# Nanobody design against a Corallococcus WGR domain-containing protein

The surface this nanobody covers on its target, a WGR domain-containing protein from Corallococcus, combines an exposed strand edge, a hydrophobic patch involving the N-terminal segment, and a rim of charged side chains. All structures and changes in binding described here are predictions, not measurements.

Target sequence: MSHFLANEALRSVVLYHPKPTEGWRYAVYTRKGGILDGRLLDSTPSTSFDEAQARMEQKLVELFGRPSTLRWEETSPGWWTGEALDGEA

Starting nanobody, numbered sequentially rather than by an antibody scheme: QVQLVESGGGLVQAGDSLRLSCAASGRGFSDYYYGWFRQALGKEREFVAVIDSSGGRTYYTDSVKGRFTISRDNAKNTVYLQMNSLKPEDTAVYYCARLDDVWITSYGVESPDAYWGQGTQVTVSS

In the starting model, the binder's CDR3 runs along the strand edge, with Val102 and Ile104 making backbone hydrogen bonds to target Asp37 and Ile35. Between them, Trp103 lies against target Phe4, Leu5, Glu8, Thr30, Gly34, Ile35 and Leu36. Binder Pro112 also meets target Phe4, while Asp101 pairs with target Lys59. From CDR1 and CDR2, Tyr33 hydrogen-bonds to target Arg25 and Asp37, and Arg57 forms a salt bridge with that same aspartate.

Each step makes substitutions in the template, meaning the best binder so far, and is compared with it.

## 1. Ile104Leu + Pro112Trp

Against the template, Ile104Leu + Pro112Trp is predicted to bind far worse. The variant cannot be placed reliably on the target, so its contacts are unknown. Losing the strand-favoring branch of Ile104, or putting a bulky ring beside target Phe4, could each disturb CDR3.

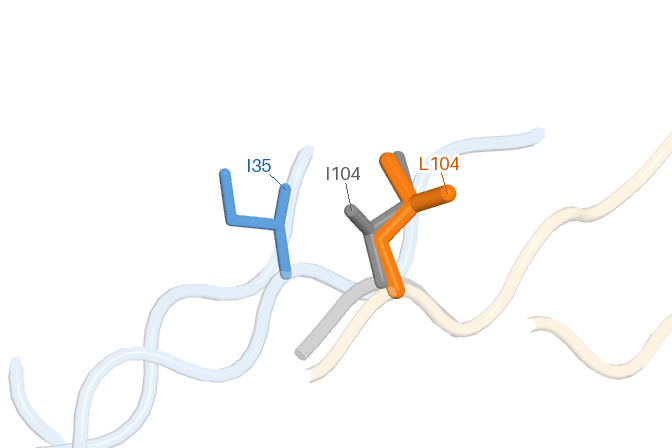
Ile104Leu beside target Ile35, with the old side chain gray, the new one orange and target residues blue. Dashes in these pictures mark polar contacts in a single prediction; the text counts only contacts that most of the models share.

## 2. Arg57Lys + Asp100Glu

The Arg57Lys + Asp100Glu variant shows improved predicted binding and becomes the template. Position 57 gives up its salt bridge to target Asp37. In CDR3, Asp100 only grazes target Asp37, Gly38 and Arg39, whereas the longer Glu100 rests against target Leu41, as binder Tyr32 now does too. This packing may outweigh the lost bridge, though neither substitution is tested alone.

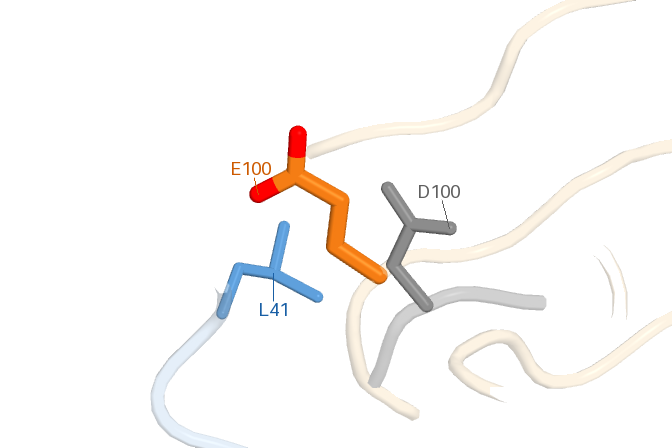
Asp100Glu with target Leu41.

## 3. Tyr32Met + Ile104Trp

In the models, Tyr32Met + Ile104Trp appears to be neutral, and the template stays. Trp104 keeps the backbone bond to target Ile35 and adds packing there. However, Met32 only brushes target Leu41, Glu100 leaves it, and binder Tyr33 and Ser53 lose their hydrogen bonds to target Arg25. Gains and losses may cancel.

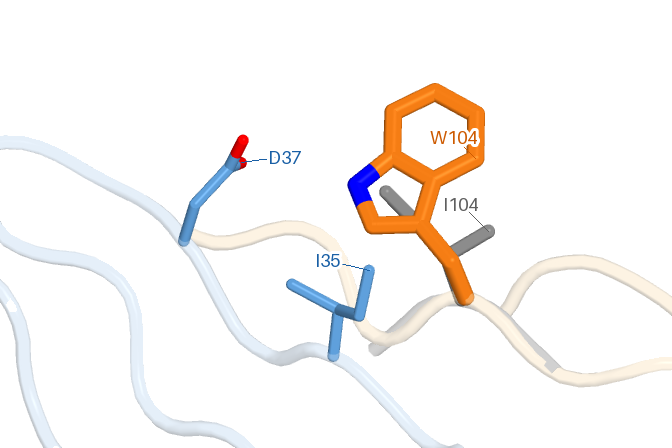
Ile104Trp with target Ile35 and Asp37.

## 4. Tyr32His + Tyr59Leu

Under Tyr32His + Tyr59Leu, predicted affinity falls. The smaller, more polar His32 leaves target Leu41 and only skims target Arg39, while Leu59 in CDR2 loses the tyrosine's faint contact with target Asp37. Binder Glu100, Tyr33 and Ser53 also shed contacts, suggesting a general loosening of this side of the interface.

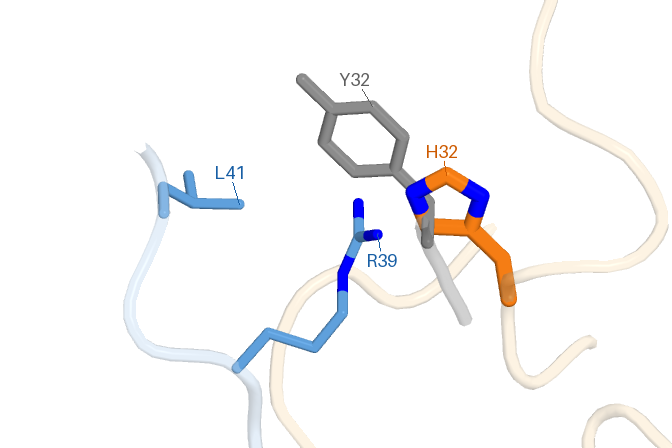
Tyr32His with target Arg39 and Leu41.

## 5. Asp31Ser + Tyr33Val

Predicted binding with Asp31Ser + Tyr33Val worsens sharply. Ser31 still lies against target Arg39 but cannot keep the aspartate's salt bridge. Val33 has neither the reach nor the hydroxyl of tyrosine, and the hydrogen bonds to target Arg25 and Asp37 disappear. Either loss in CDR1 could contribute.

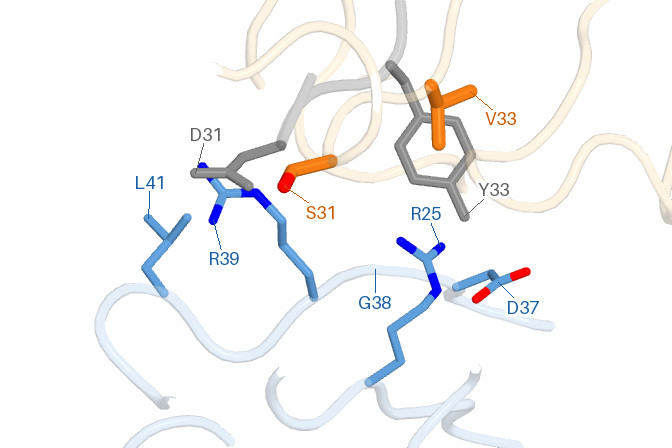
Asp31Ser + Tyr33Val with target Arg25, Asp37, Gly38, Arg39 and Leu41.

## 6. Trp103Glu + Ile104Phe

Modelled engagement of the target by the Trp103Glu + Ile104Phe variant drops steeply, and no dependable binding pose emerges. Glu103 would bring a charge into a largely hydrophobic patch, near target Glu8. Since position 104 accepts a large ring in step 3, losing Trp103 is the likelier cause.

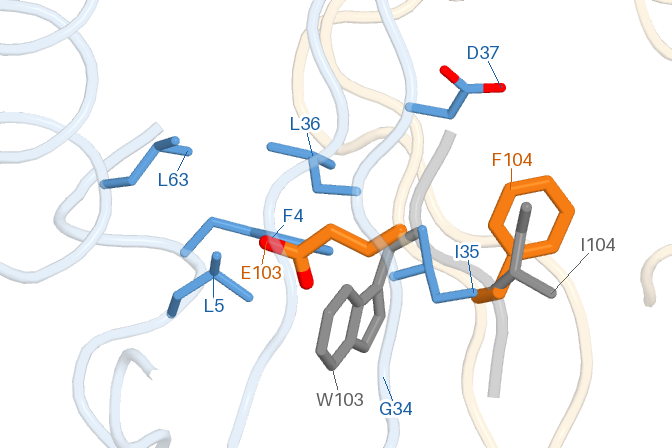
Trp103Glu + Ile104Phe laid onto the template's pose, with target Phe4, Leu5, Gly34, Ile35, Leu36, Asp37 and Leu63.

## 7. Asp31Leu + Ser111Thr

Asp31Leu + Ser111Thr is computed to be about equivalent to the template, which is retained. Leu31 gives up the salt bridge but still lies along target Arg39, and binder Ser53 switches its hydrogen bond from target Arg25 to Arg39. Thr111, like the serine, only grazes target Phe4. The charge at position 31 looks dispensable, which points toward Tyr33Val in step 5.

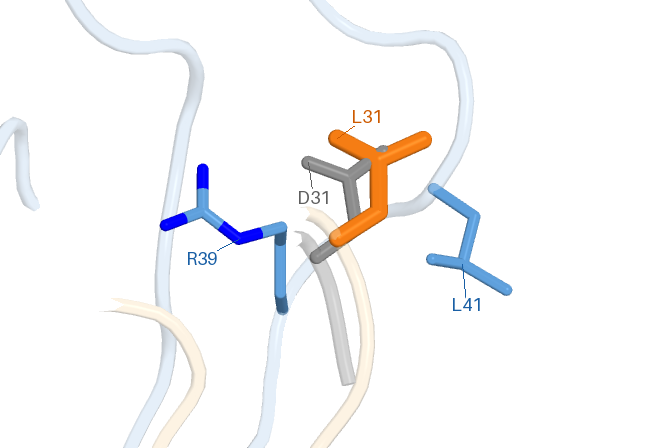
Asp31Leu with target Arg39 and Leu41.

## 8. Asp31Leu + Asp101Ala

The Asp31Leu + Asp101Ala variant shows stronger predicted binding and becomes the template. Leu31 again forgoes the bridge to target Arg39, lightly touching it and target Leu41. Ala101 keeps contact with target Leu36 but loses the hydrogen bond to target Tyr26 and the bridge to target Lys59.

Step 7 makes Asp101Ala the likelier source of the gain, although it is never tested alone. Shielding a carboxylate from water beside a leucine may cost more than its polar bonds return.

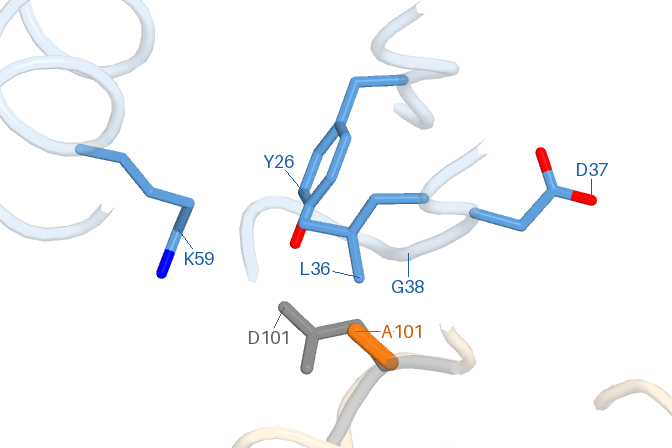
Asp101Ala with target Tyr26, Leu36, Asp37, Gly38 and Lys59.

## 9. Leu31Phe + Tyr33Val

By prediction, Leu31Phe + Tyr33Val appears to compromise binding severely. Phe31 sits more fully against target Arg39 and Leu41, but binder Tyr32 loses Leu41. Val33 keeps none of the tyrosine's contacts with target Arg25, Asp37 and Gly38. A second large drop with Tyr33Val strengthens the case that this tyrosine matters.

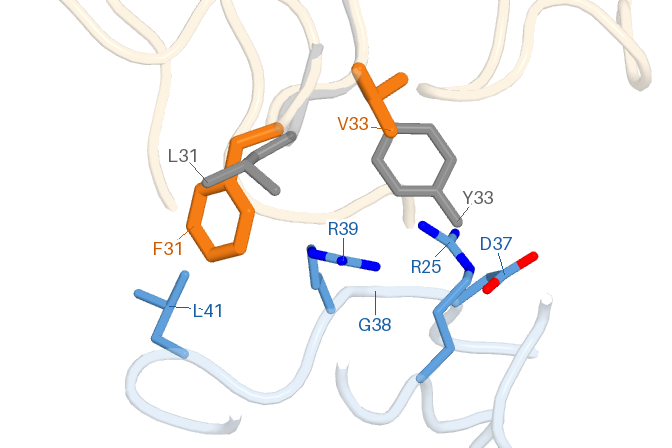
Leu31Phe + Tyr33Val with target Arg25, Asp37, Gly38, Arg39 and Leu41.

## 10. Tyr34Met + Ser53Gly

Under Tyr34Met + Ser53Gly, predicted affinity rises, and both substitutions enter the template. Position 34 has no stable target contact before or after, and Gly53 loses the serine's hydrogen bond to target Arg39. Binder Leu31 settles against target Arg39 and Leu41, although Lys57 comes near the like-charged target Arg25. The substituted residues' contacts do not explain the gain, which may reflect a reseating of CDR1.

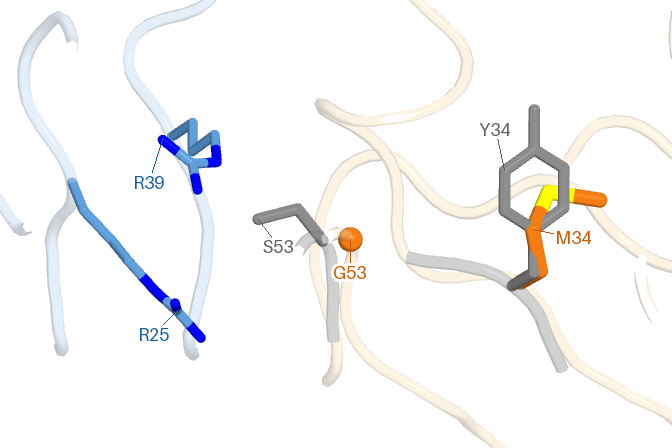
Tyr34Met + Ser53Gly with target Arg25 and Arg39.

## 11. Val102Met + Pro112Tyr

Predicted binding with Val102Met + Pro112Tyr deteriorates greatly. Met102 keeps the backbone bond to target Asp37, and Tyr112 adds target Leu63 to the proline's partners, Phe4 and Leu36. Binder Leu31 slips off target Leu41, but the contacts hardly account for so large a drop. Valine's strand preference or proline's rigidity may help shape CDR3.

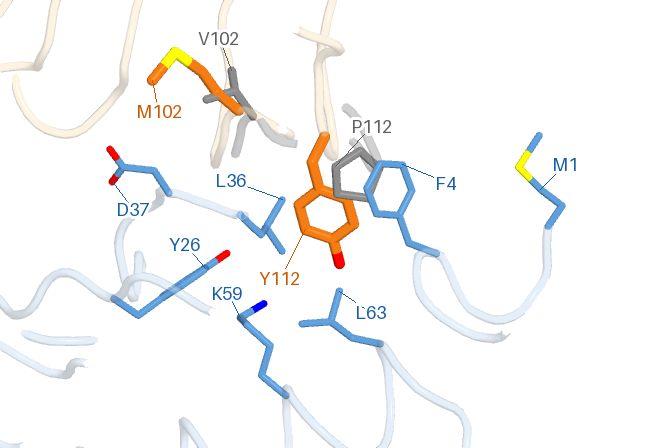
Val102Met + Pro112Tyr with target Met1, Phe4, Tyr26, Leu36, Asp37, Lys59 and Leu63.

## 12. Gly53Ser + Trp103Leu

Computed engagement of the target by the Gly53Ser + Trp103Leu variant wanes sharply. Ser53 regains its hydrogen bond to target Arg39. Leu103 still meets most of the hydrophobic patch but falls short of target Glu8 and Thr30. Reversing part of step 10 may contribute, but the size of the loss suggests that leucine cannot stand in for the broad indole ring.

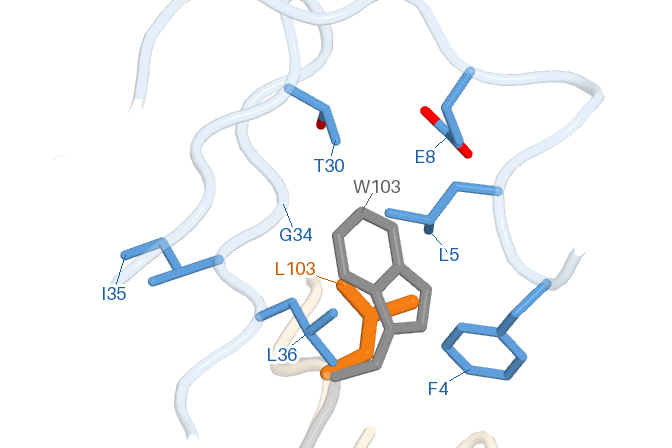
Trp103Leu with target Phe4, Leu5, Glu8, Thr30, Gly34, Ile35 and Leu36.

## 13. Ile104Asn + Pro112Met

Relative to the template, Ile104Asn + Pro112Met is predicted to be far weaker. Asn104 preserves the backbone bond to target Ile35, and Met112 reaches target Leu63 as well as Phe4 and Leu36. The contacts offer no explanation. A polar residue on the strand, or a loop loosened by losing proline, could be responsible.

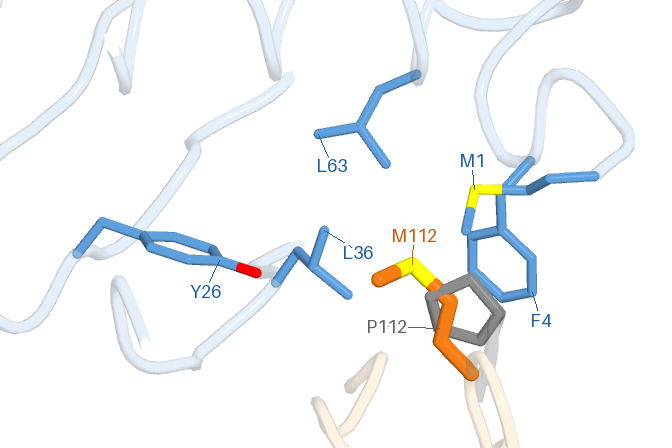
Pro112Met with target Met1, Phe4, Tyr26, Leu36 and Leu63.

## 14. Trp103Leu + Pro112Met

The Trp103Leu + Pro112Met variant shows greatly reduced predicted binding. Leu103 again misses target Glu8 and Thr30, and Met112 again gains target Leu63. Binder Leu31 also loses target Leu41, and Tyr33 its bond to target Arg25. Every variant replacing Trp103 or Pro112 so far fares much worse, though always with a second substitution present.

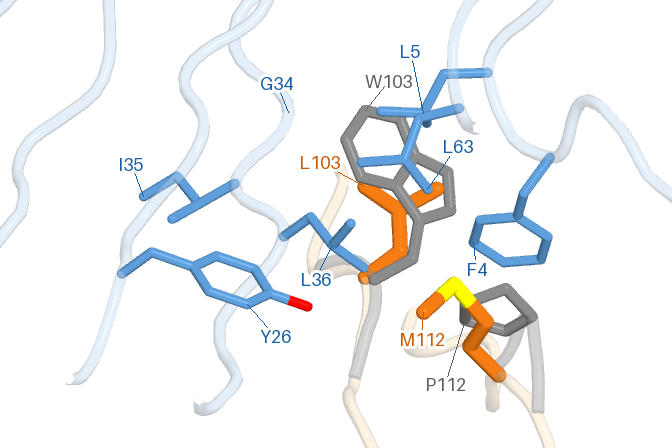
Trp103Leu + Pro112Met with target Phe4, Leu5, Tyr26, Gly34, Ile35, Leu36 and Leu63.

## 15. Leu31Met + Tyr32Met

As modelled, Leu31Met + Tyr32Met appears to weaken binding. Met31 keeps target Arg39 but loses target Leu41, which Met32 still contacts as the tyrosine does. Two flexible side chains may cover this spot less snugly than a branched one and a ring.

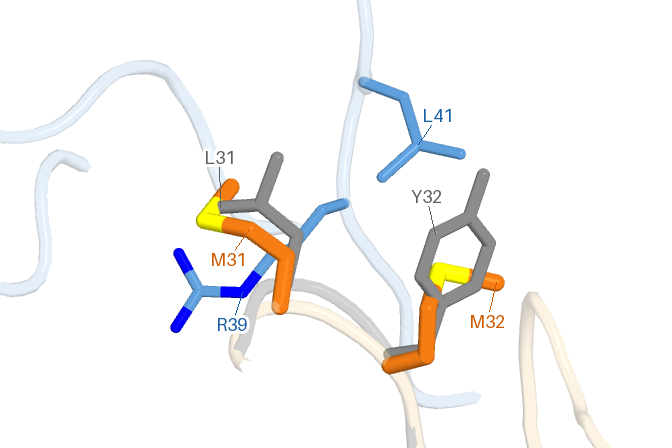
Leu31Met + Tyr32Met with target Arg39 and Leu41.

## 16. Leu31Phe + Glu100Asp

Under Leu31Phe + Glu100Asp, predicted affinity moves downward. Phe31 trades target Leu41 for target Glu22 and gains a backbone hydrogen bond to target Arg39. The shorter Asp100 keeps Leu41 but loses the salt bridge that Glu100 makes with target Lys59 in this template. Binder Tyr33 and Asp52 also lose their bonds to target Arg25, so the cost is probably shared.

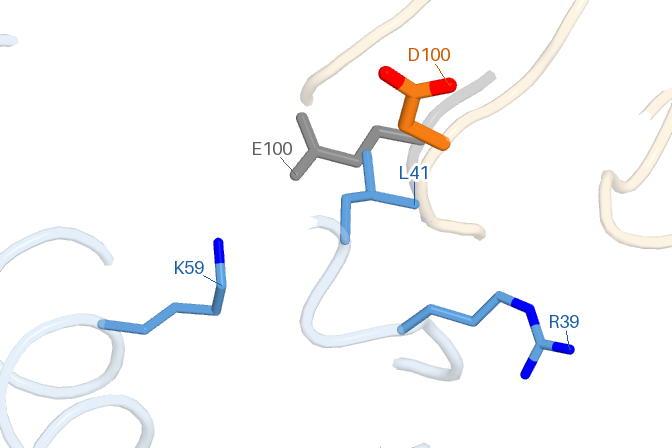
Glu100Asp with target Arg39, Leu41 and Lys59.

## The resulting design and the target's preferences

The best design is the template from step 10, carrying Asp31Leu + Tyr34Met + Ser53Gly + Arg57Lys + Asp100Glu + Asp101Ala. It is predicted to bind far better than the starting nanobody, and its interface is modelled with confidence.

Final sequence: QVQLVESGGGLVQAGDSLRLSCAASGRGFSLYYMGWFRQALGKEREFVAVIDGSGGKTYYTDSVKGRFTISRDNAKNTVYLQMNSLKPEDTAVYYCARLEAVWITSYGVESPDAYWGQGTQVTVSS

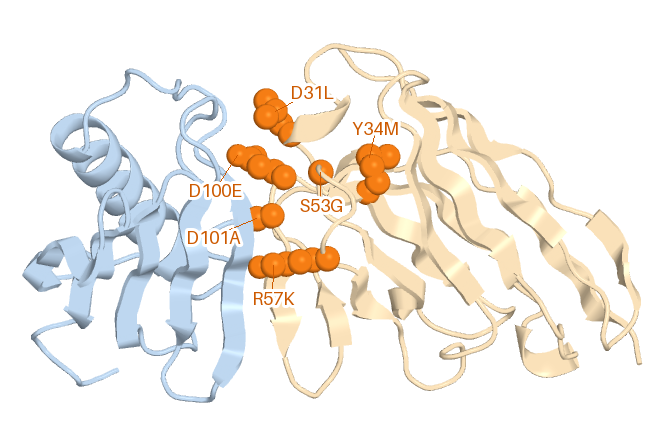
The whole final complex, with the target pale blue, the binder pale orange and side chains that differ from the start as orange spheres.

The predictions favor a CDR3 that pairs with the strand edge at target Ile35 and Asp37 through Val102 and Ile104, spreads the large aromatic Trp103 over the hydrophobic patch, and keeps the compact Pro112 against target Phe4 and Leu36. Position 104 can also accommodate tryptophan, and a small nonpolar residue seems to suit position 101 beside target Leu36.

At the rim, they favor Tyr33 hydrogen-bonding to target Arg25 and Asp37, with Asp52 also pairing with Arg25. Leu31, Tyr32 and Glu100 gather around target Leu41, and the glutamate is long enough to reach target Lys59 as well. Met34 and Gly53 are favored as a pair, probably indirectly.

Since substitutions always come in pairs, individual preferences remain inferences. The models argue against shrinking Tyr33, shrinking or charging Trp103, and replacing Pro112 with a larger residue to reach target Leu63. They give little reason to protect every salt bridge, as those from binder positions 31, 57 and 101 all disappear while predicted binding improves.